# Mutating a minibinder against bacterial peptide deformylase

The target is bacterial peptide deformylase: MAVLPIRLYGDPVLRAKAKKVEKFDEELREFIASMIETMHAAEGIGLAAPQVGVSRALCVIDVGLIEEGQLPKAFINPVIHASSQETDVREEGCLSIPGITEDVRRPQGIRLSYQDEFGVEHELECQGLLARVLQHEIDHLHGVFFTDKLSSIKRKMLSKKLRNIARDAQKEKA

The starting binder is: RRAFLFQFSPRLRRLYRELRRARERVAELPSGSEEREAAEAELAYMRKEMRRAIQEELEEYDR

Predicted structure:
């Protein structure tokens, strides 16, 4: 297991649509373990593969911080099939956008399908914090940030900070 | 206003670092040892404390 570098806003990998995972082998499971270690080192509750520079349709969530008796879990090739009409507002931040948090409105509950690390299909219906984290991480798999969901006024207020993050990320890559 | 999801508040970050250290202690100990069992119990306690703290901040946010 290795802690992987987290890519920052402005890195093109974060805007690409993630590729479907087709091979459920030991390399995938080793990658998932590395993502979980990276999530822990970065002190996050969730992490999507594009955030570590890998354009794969998977994310990990530390479900044990949300539900008693659970462990960190991988959600591979996730698809949201239904979202509740009821919404709530929560403050969100992102490991790839340091120093920025904002209120984001999302459906309170979702129903989704996903595969585990062995390729077994699952369905999940959830609400509250787990549903919110899943929606946030699945957005990353489609190249969507929480800042995209803000009002135009708030996006304008953040534009310089976002440009600064992108500029600094380009310097680090070079 | 507390930064909450995906970038934890300072309080939650401190608890998260304590939780990470507890994970590392378990990982460094031999399977089946008494020391590892004690470290695993401490990890379970820290996870419970972290869940409680997250829930408290969720409830404060809703007020």
């Amino acid at each position: 297991m290795a802690v992987l570098p987290i890519r920052l806003y402005g890195d093109p990998v974060l805007r690409a649509k993630a590729k479907k995972v087709e091979k459920f082998d030991e390399e995938l499971r080793e990658f998932i373990a590395s993502m979980i270690e990276t999530m822990h080192a970065a002190e996050g509750i969730g992490l999507a593969a594009p955030q570590v520079g890998v354009s794969r349709a998977l994310c990990v969530i530390d479900v044990g911080l949300i539900e008693e008796g659970q462990l960190p879990k991988a959600f591979i090739n996730p698809v949201i099939h239904a979202s509740s009409q009821e919404t709530d507002v929560r403050e969100e931040g992102c490991l790839s956008i340091p120093g920025i948090t904002e209120d984001v409105r999302r459906p309170q509950g979702i129903r989704l399908s996903y595969q585990d690390e062995f390729g077994v299909e699952h369905e999940l219906e959830c609400q509250g914090l787990l549903a919110r984290v899943l929606q946030h991480e699945i957005d990353h798999l489609h190249g969507v940030f929480f800042t995209d969901k803000l009002s135009s006024i708030k996006r304008k207020m953040l534009s310089k900070k976002l440009r600064n993050i992108a500029r600094d990320a380009q310097k680090e890559k070079a | 206003r507390r930064a909450f999801l995906f970038q934890f508040s300072p309080r939650l970050r401190r608890l998260y670092r304590e939780l990470r250290r507890a994970r590392e202690r378990v990982a460094e100990l031999p399977s089946g040892s008494e020391e590892r069992e004690a470290a695993e119990a401490e990890l379970a306690y820290m996870r419970k404390e972290m869940r409680r703290a997250i829930q408290e901040e969720l409830e404060e946010y809703d007020r």

All structures and outcomes here are computational predictions, untested by experiment.

## R17Y and L58I

With R17Y and L58I, the binder is predicted to bind the target less avidly. In the starting design, R17 on helix 1 only grazes target E43, while L58 on helix 2 rests against target R90 and L129. The mutant cannot be placed reliably on the target, so neither mutation can be singled out.

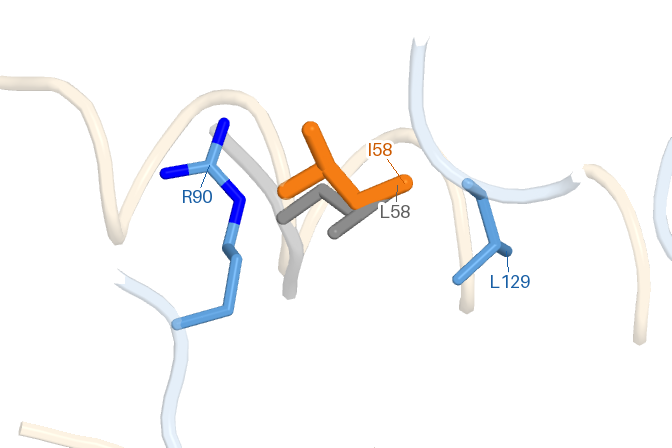
L58I near target R90 and L129, with the old side chain gray, the new one orange and target residues blue. Here and below, any dashes link polar atoms that lie close in one sampled model; the text goes by what most predictions agree on, which may be fewer bonds.

## F4H and Y16T

The pair F4H and Y16T is likely a setback. Loop residue F4 hardly meets the target, but Y16 on helix 1 lies against target H40, E43 and L65 and hydrogen-bonds to the G44 backbone. Threonine may be too short to span that patch, though the mutant's pose is too uncertain to tell.

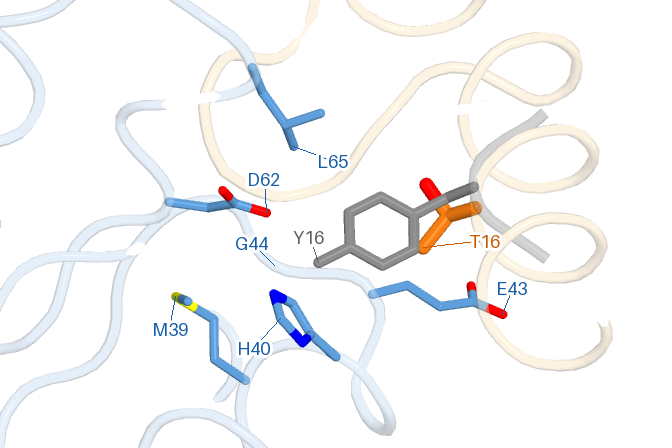
Y16T near target H40, E43, G44 and L65.

## L5I and R47L

The predicted binding call for L5I with R47L is a gain. Loop residue 5 keeps its backbone hydrogen bond to target G93, but loses the one to E91 and its packing against E92, L129 and R132. On helix 2, R47 gives up a salt bridge with target D62, and leucine merely brushes target G64 and L65.

Meanwhile, binder Y16 gains a hydrogen bond to target D62, and binder R20 trades its polar links to target A41 and E43 for packing against A41. Removing the arginine may free the carboxylate for Y16. This mutant becomes the current lead.

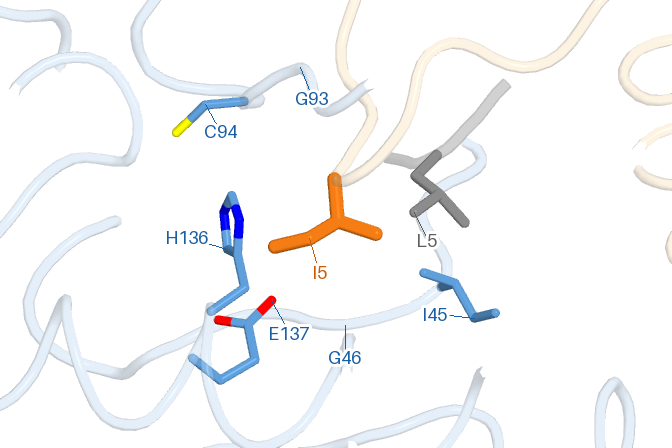
L5I near target I45, G93 and H136, with the old binder laid onto the new pose.

## I5F

With I5F, the binder is predicted to grip the target about the same. The backbone hydrogen bond to target G93 survives, the ring reaches target L129, and binder F4 settles against target E91. The added packing brings no evident benefit, so I5 stays.

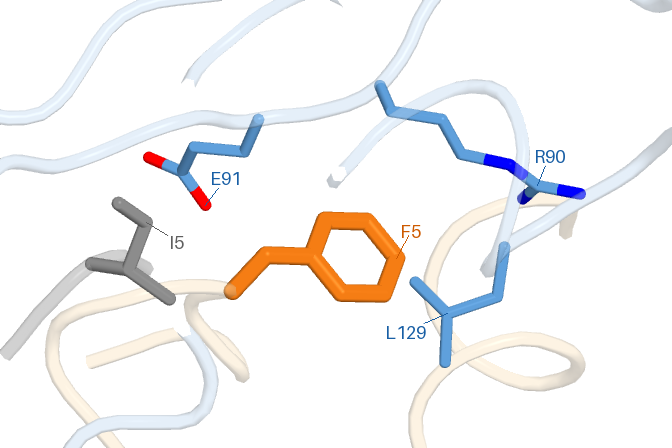
I5F near target R90, E91 and L129, with the old binder laid onto the new pose.

## F4I and R23Q

With F4I and R23Q, the binder is expected to bind just as before. Position 4 remains peripheral. On helix 1, R23 leans on and hydrogen-bonds to target H40 and forms a salt bridge with target D62, whereas neutral glutamine finds no lasting partner. Binder Y16 also loses its hydrogen bonds. Binder R20 moves against target H40, which might compensate. The current lead is kept.

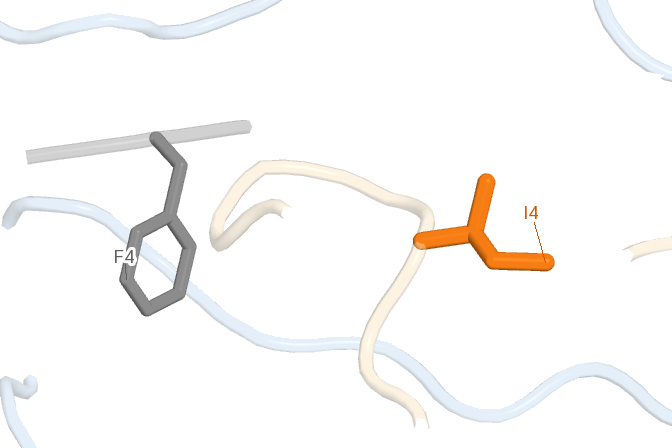
F4I, with the old binder laid onto the new pose and no target residue close enough to draw.

## F6H and R13A

Combining F6H and R13A is likely a wash. In the loop, F6 nestles against target I45, E92 and V133. Histidine instead lies along target G93 to L95 and hydrogen-bonds to H136, E137 and the G46 backbone. On helix 1, alanine forfeits the salt bridge between R13 and target E43. Gains and losses may cancel, and neither mutation is adopted.

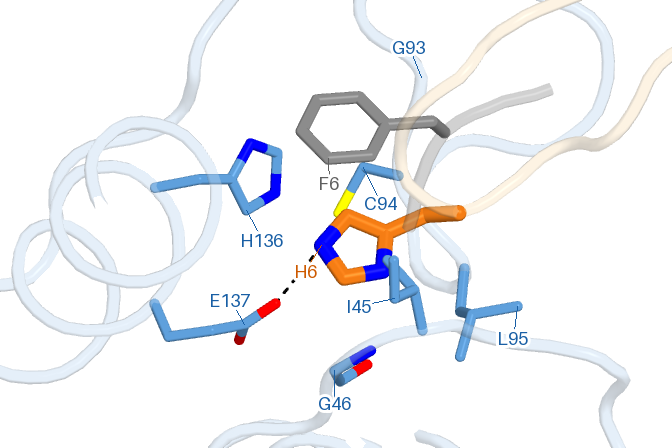
F6H near target G46, H136 and E137.

## F4L and F8V

The predicted call for F4L with F8V is a loss. Loop residue F8 covers target E43, G44 and I45, while the smaller valine holds no steady contact, and L4 only skims target G93 and C94. Binder I5 loses its backbone bond to G93, and the salt bridge to target E43 passes from binder R17 to R20. The loop may be less well seated.

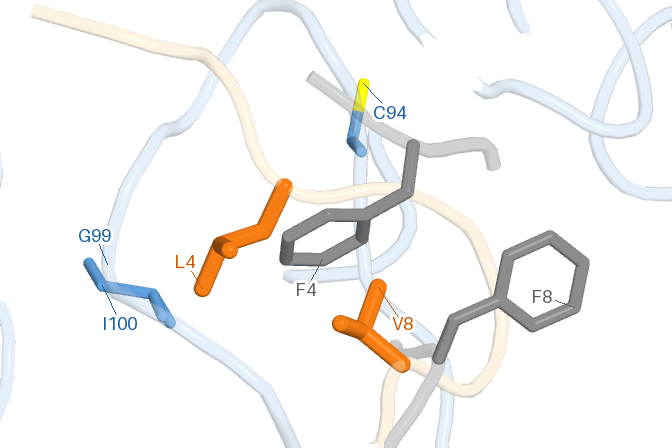
F4L and F8V with target C94, G99 and I100, the old binder laid onto the new pose.

## F4W and F8L

With F4W and F8L, the binder is expected to grip the target worse. Leucine retains just a slight touch on target E43, and tryptophan, despite its size, only grazes target E91 to G93. The lost F8 packing is a possible cause, but the mutations are not tested separately.

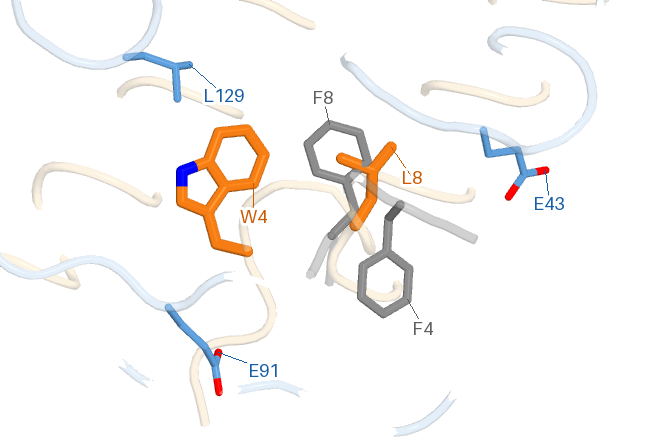
F4W and F8L near target E43, E91 and L129, with the old binder laid onto the new pose.

## F4Y and F6H

With F4Y and F6H, predicted binding is much as before. Y4 scarcely reaches target E91, while H6 again replaces hydrophobic packing with hydrogen bonds to target G46, H136 and E137. Polar groups must shed water to form such bonds, which may explain the even trade. The current lead stands.

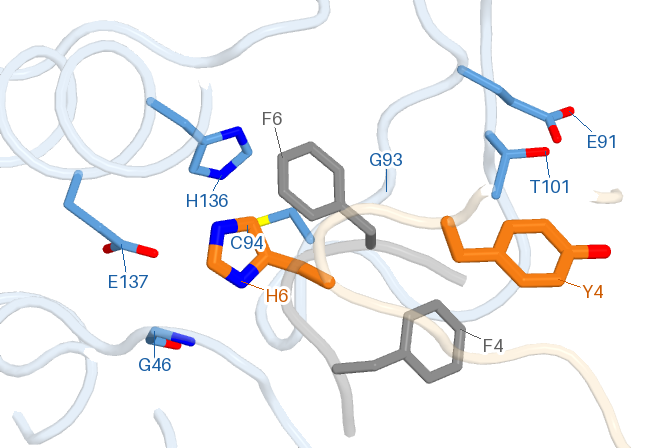
F6H and F4Y near target G46, E91, H136 and E137.

## R51Q

R51Q is likely a setback. From helix 2, R51 stretches along target G64 to E68 and hydrogen-bonds to the G64 backbone. Glutamine keeps that bond and adds one to the E67 backbone, but its packing shrinks to target L65. A new salt bridge from binder K48 to target E68 does not make up the difference. Length and positive charge probably both suit this acidic stretch.

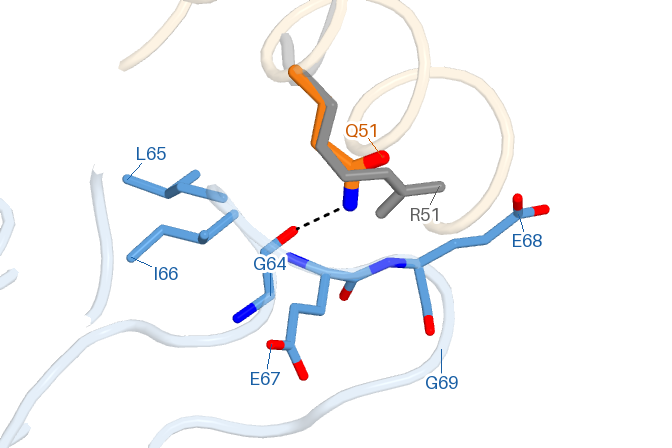
R51Q beside target G64 to G69.

## I5L

The computed call for I5L is no change. Leucine sits loosely by target G93 and C94 and loses the backbone bond to G93. Since restoring the original residue costs nothing evident, R47L probably accounts for the earlier gain. The current lead retains I5.

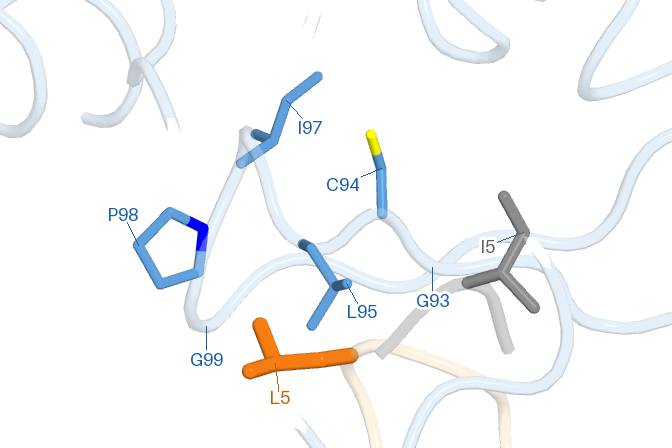
I5L near target G93, C94 and L95, with the old binder laid onto the new pose.

## Y61F

With Y61F, the modelled grip is about the same. Y61 on helix 2 lies across target strand residues V89, R90 and E91, hydrogen-bonding to D103 and the E91 backbone. Phenylalanine loses those bonds but keeps the packing and extends it to D103. The hydroxyl therefore seems dispensable, though Y61 stays.

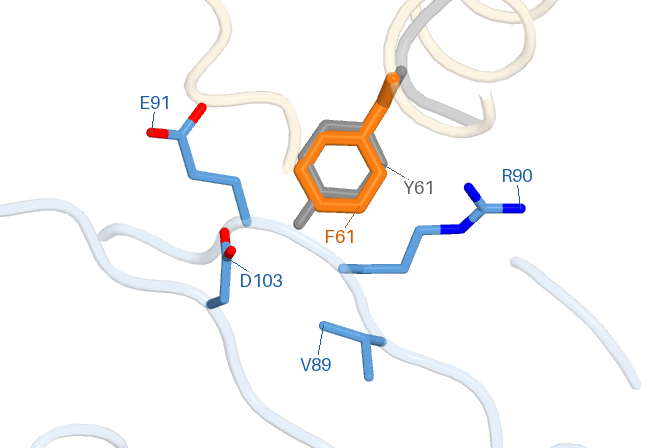
Y61F against target V89, R90, E91 and D103.

## R51N

With R51N, the binder is predicted to bind less avidly. Asparagine hydrogen-bonds to the backbone of target L65 and I66 but lacks arginine's broad packing. Binder K48 again pairs with target E68 without rescuing the mutant. As with glutamine, a short, neutral amide appears to be a poor substitute.

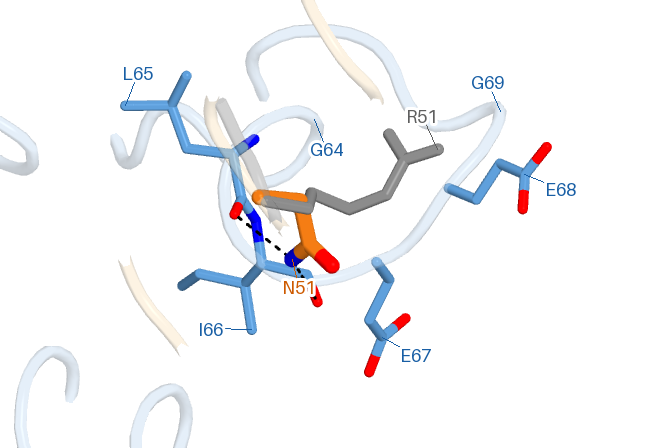
R51N beside target G64 to G69.

## F4M and R23I

The pair F4M and R23I is likely a loss. M4 hardly reaches target E91, and I23 abandons target H40 and D62. Binder Y16 loses its hydrogen bonds, and binder I5 its backbone bond to target G93. Other mutants tolerate each of these losses, so their combination may be the problem.

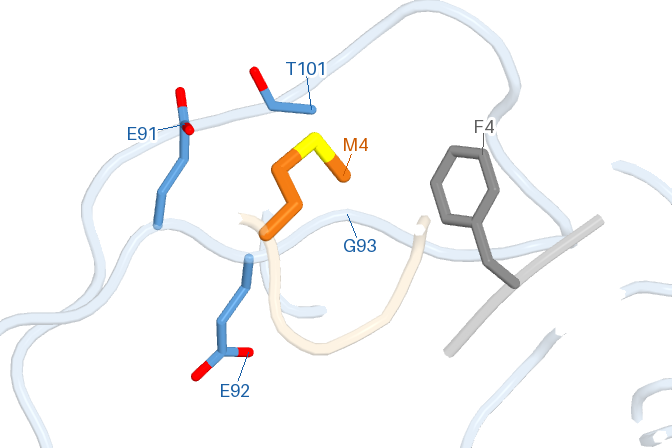
F4M near target E91, G93 and T101, with the old binder laid onto the new pose.

## F6G

The predicted call for F6G is a gain. Glycine surrenders the ring's packing against target I45, E92 and V133 and only brushes G93 to L95. Its neighbours move in, however: binder A3 meets target E92, and binder I5 meets target V133. Less bulk and a more flexible backbone may let the loop settle better than phenylalanine or histidine allows. This mutant becomes the current lead.

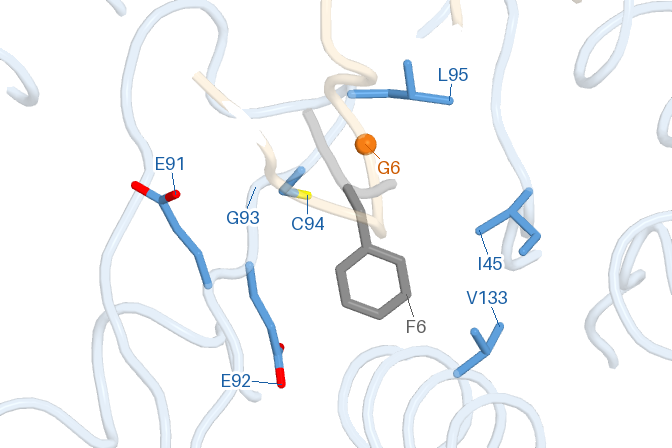
F6G near target I45, E92, G93 and V133.

## F4L and F8P

With F4L and F8P, the binder is predicted to grip the target better. L4 makes firm hydrophobic contact with target L129, which F4 only grazes. Proline gives up the packing of F8 against target E43 to I45, and binder Y16 loses its hydrogen bonds and its contact with target H40.

Proline restricts the backbone and might hold the loop in a favourable shape. F4L also appears in a losing mutant, with V8 and before F6G, so context seems to matter and neither mutation earns sole credit. Both enter the current lead.

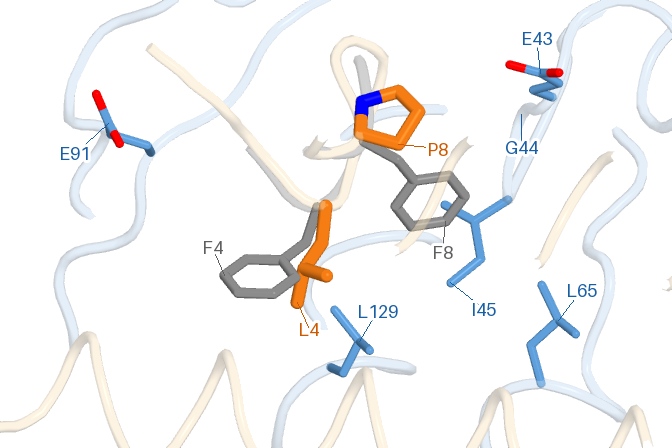
F8P and F4L near target E43, G44, I45 and L129.

## R20H and Y61L

With R20H and Y61L, the binder is expected to bind less avidly. On helix 1, histidine reduces the salt bridge with target E37 to a hydrogen bond and loses contact with target A41. L61 retains only a light touch on target R90, leaving the strand without its aromatic cover, and binder R1 loses a hydrogen bond to target T101. Either mutation could be responsible, and neither is kept.

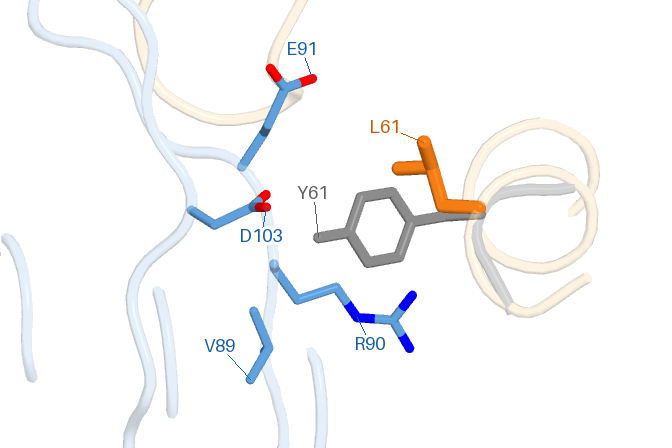
Y61L near target V89, R90, E91 and D103.

## The overall best design

The best design carries F4L, L5I, F6G, F8P and R47L: RRALIGQPSPRLRRLYRELRRARERVAELPSGSEEREAAEAELAYMLKEMRRAIQEELEEYDR

It is predicted to bind far better than the starting design, with a confidently modelled interface.

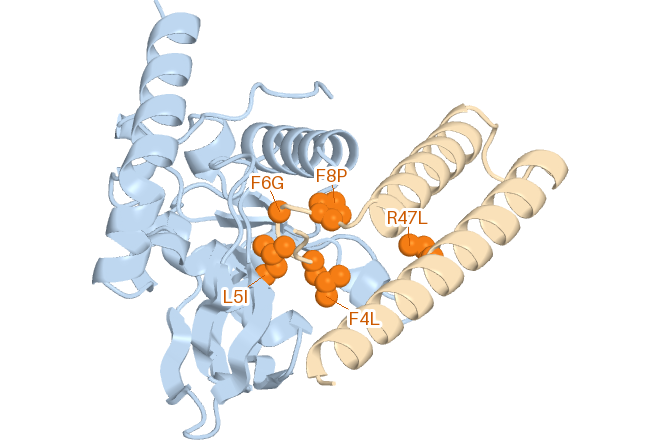
The whole complex, with the target pale blue, the binder pale orange and mutated side chains as orange spheres.

## What the target wants from a binder

The predictions favour a compact N-terminal loop on the binder, with glycine at 6 and, in that setting, L4 together with P8. L4 meets target L129, while I5 fits among target E92, R132, V133 and H136 and bonds to the G93 backbone. Leucine and phenylalanine also serve at 5 in the loop that still has F6.

On binder helix 2, the clearest preference is for long, positive R51 along the target's acidic loop; shorter amides are best avoided. Leucine appears preferable to arginine at 47. An aromatic ring at 61, with or without a hydroxyl, covers target V89 to E91. Binder M50 and I54 supply hydrophobic contact with target L65, while binder L58 and D62 engage target R90.

On binder helix 1, Y16 covers target E43, G44 and L65, and R13, R20 and R23 pair with target E43, E37 and D62, respectively, although R13 and R23 are each replaced without net cost in one double mutant. Evidence from paired mutations alone also cautions against T16, H20, I23, L61, Y17 with I58, and valine or leucine at 8. Throughout, the predictions favour overall fit above the mere addition of hydrogen bonds or bulk.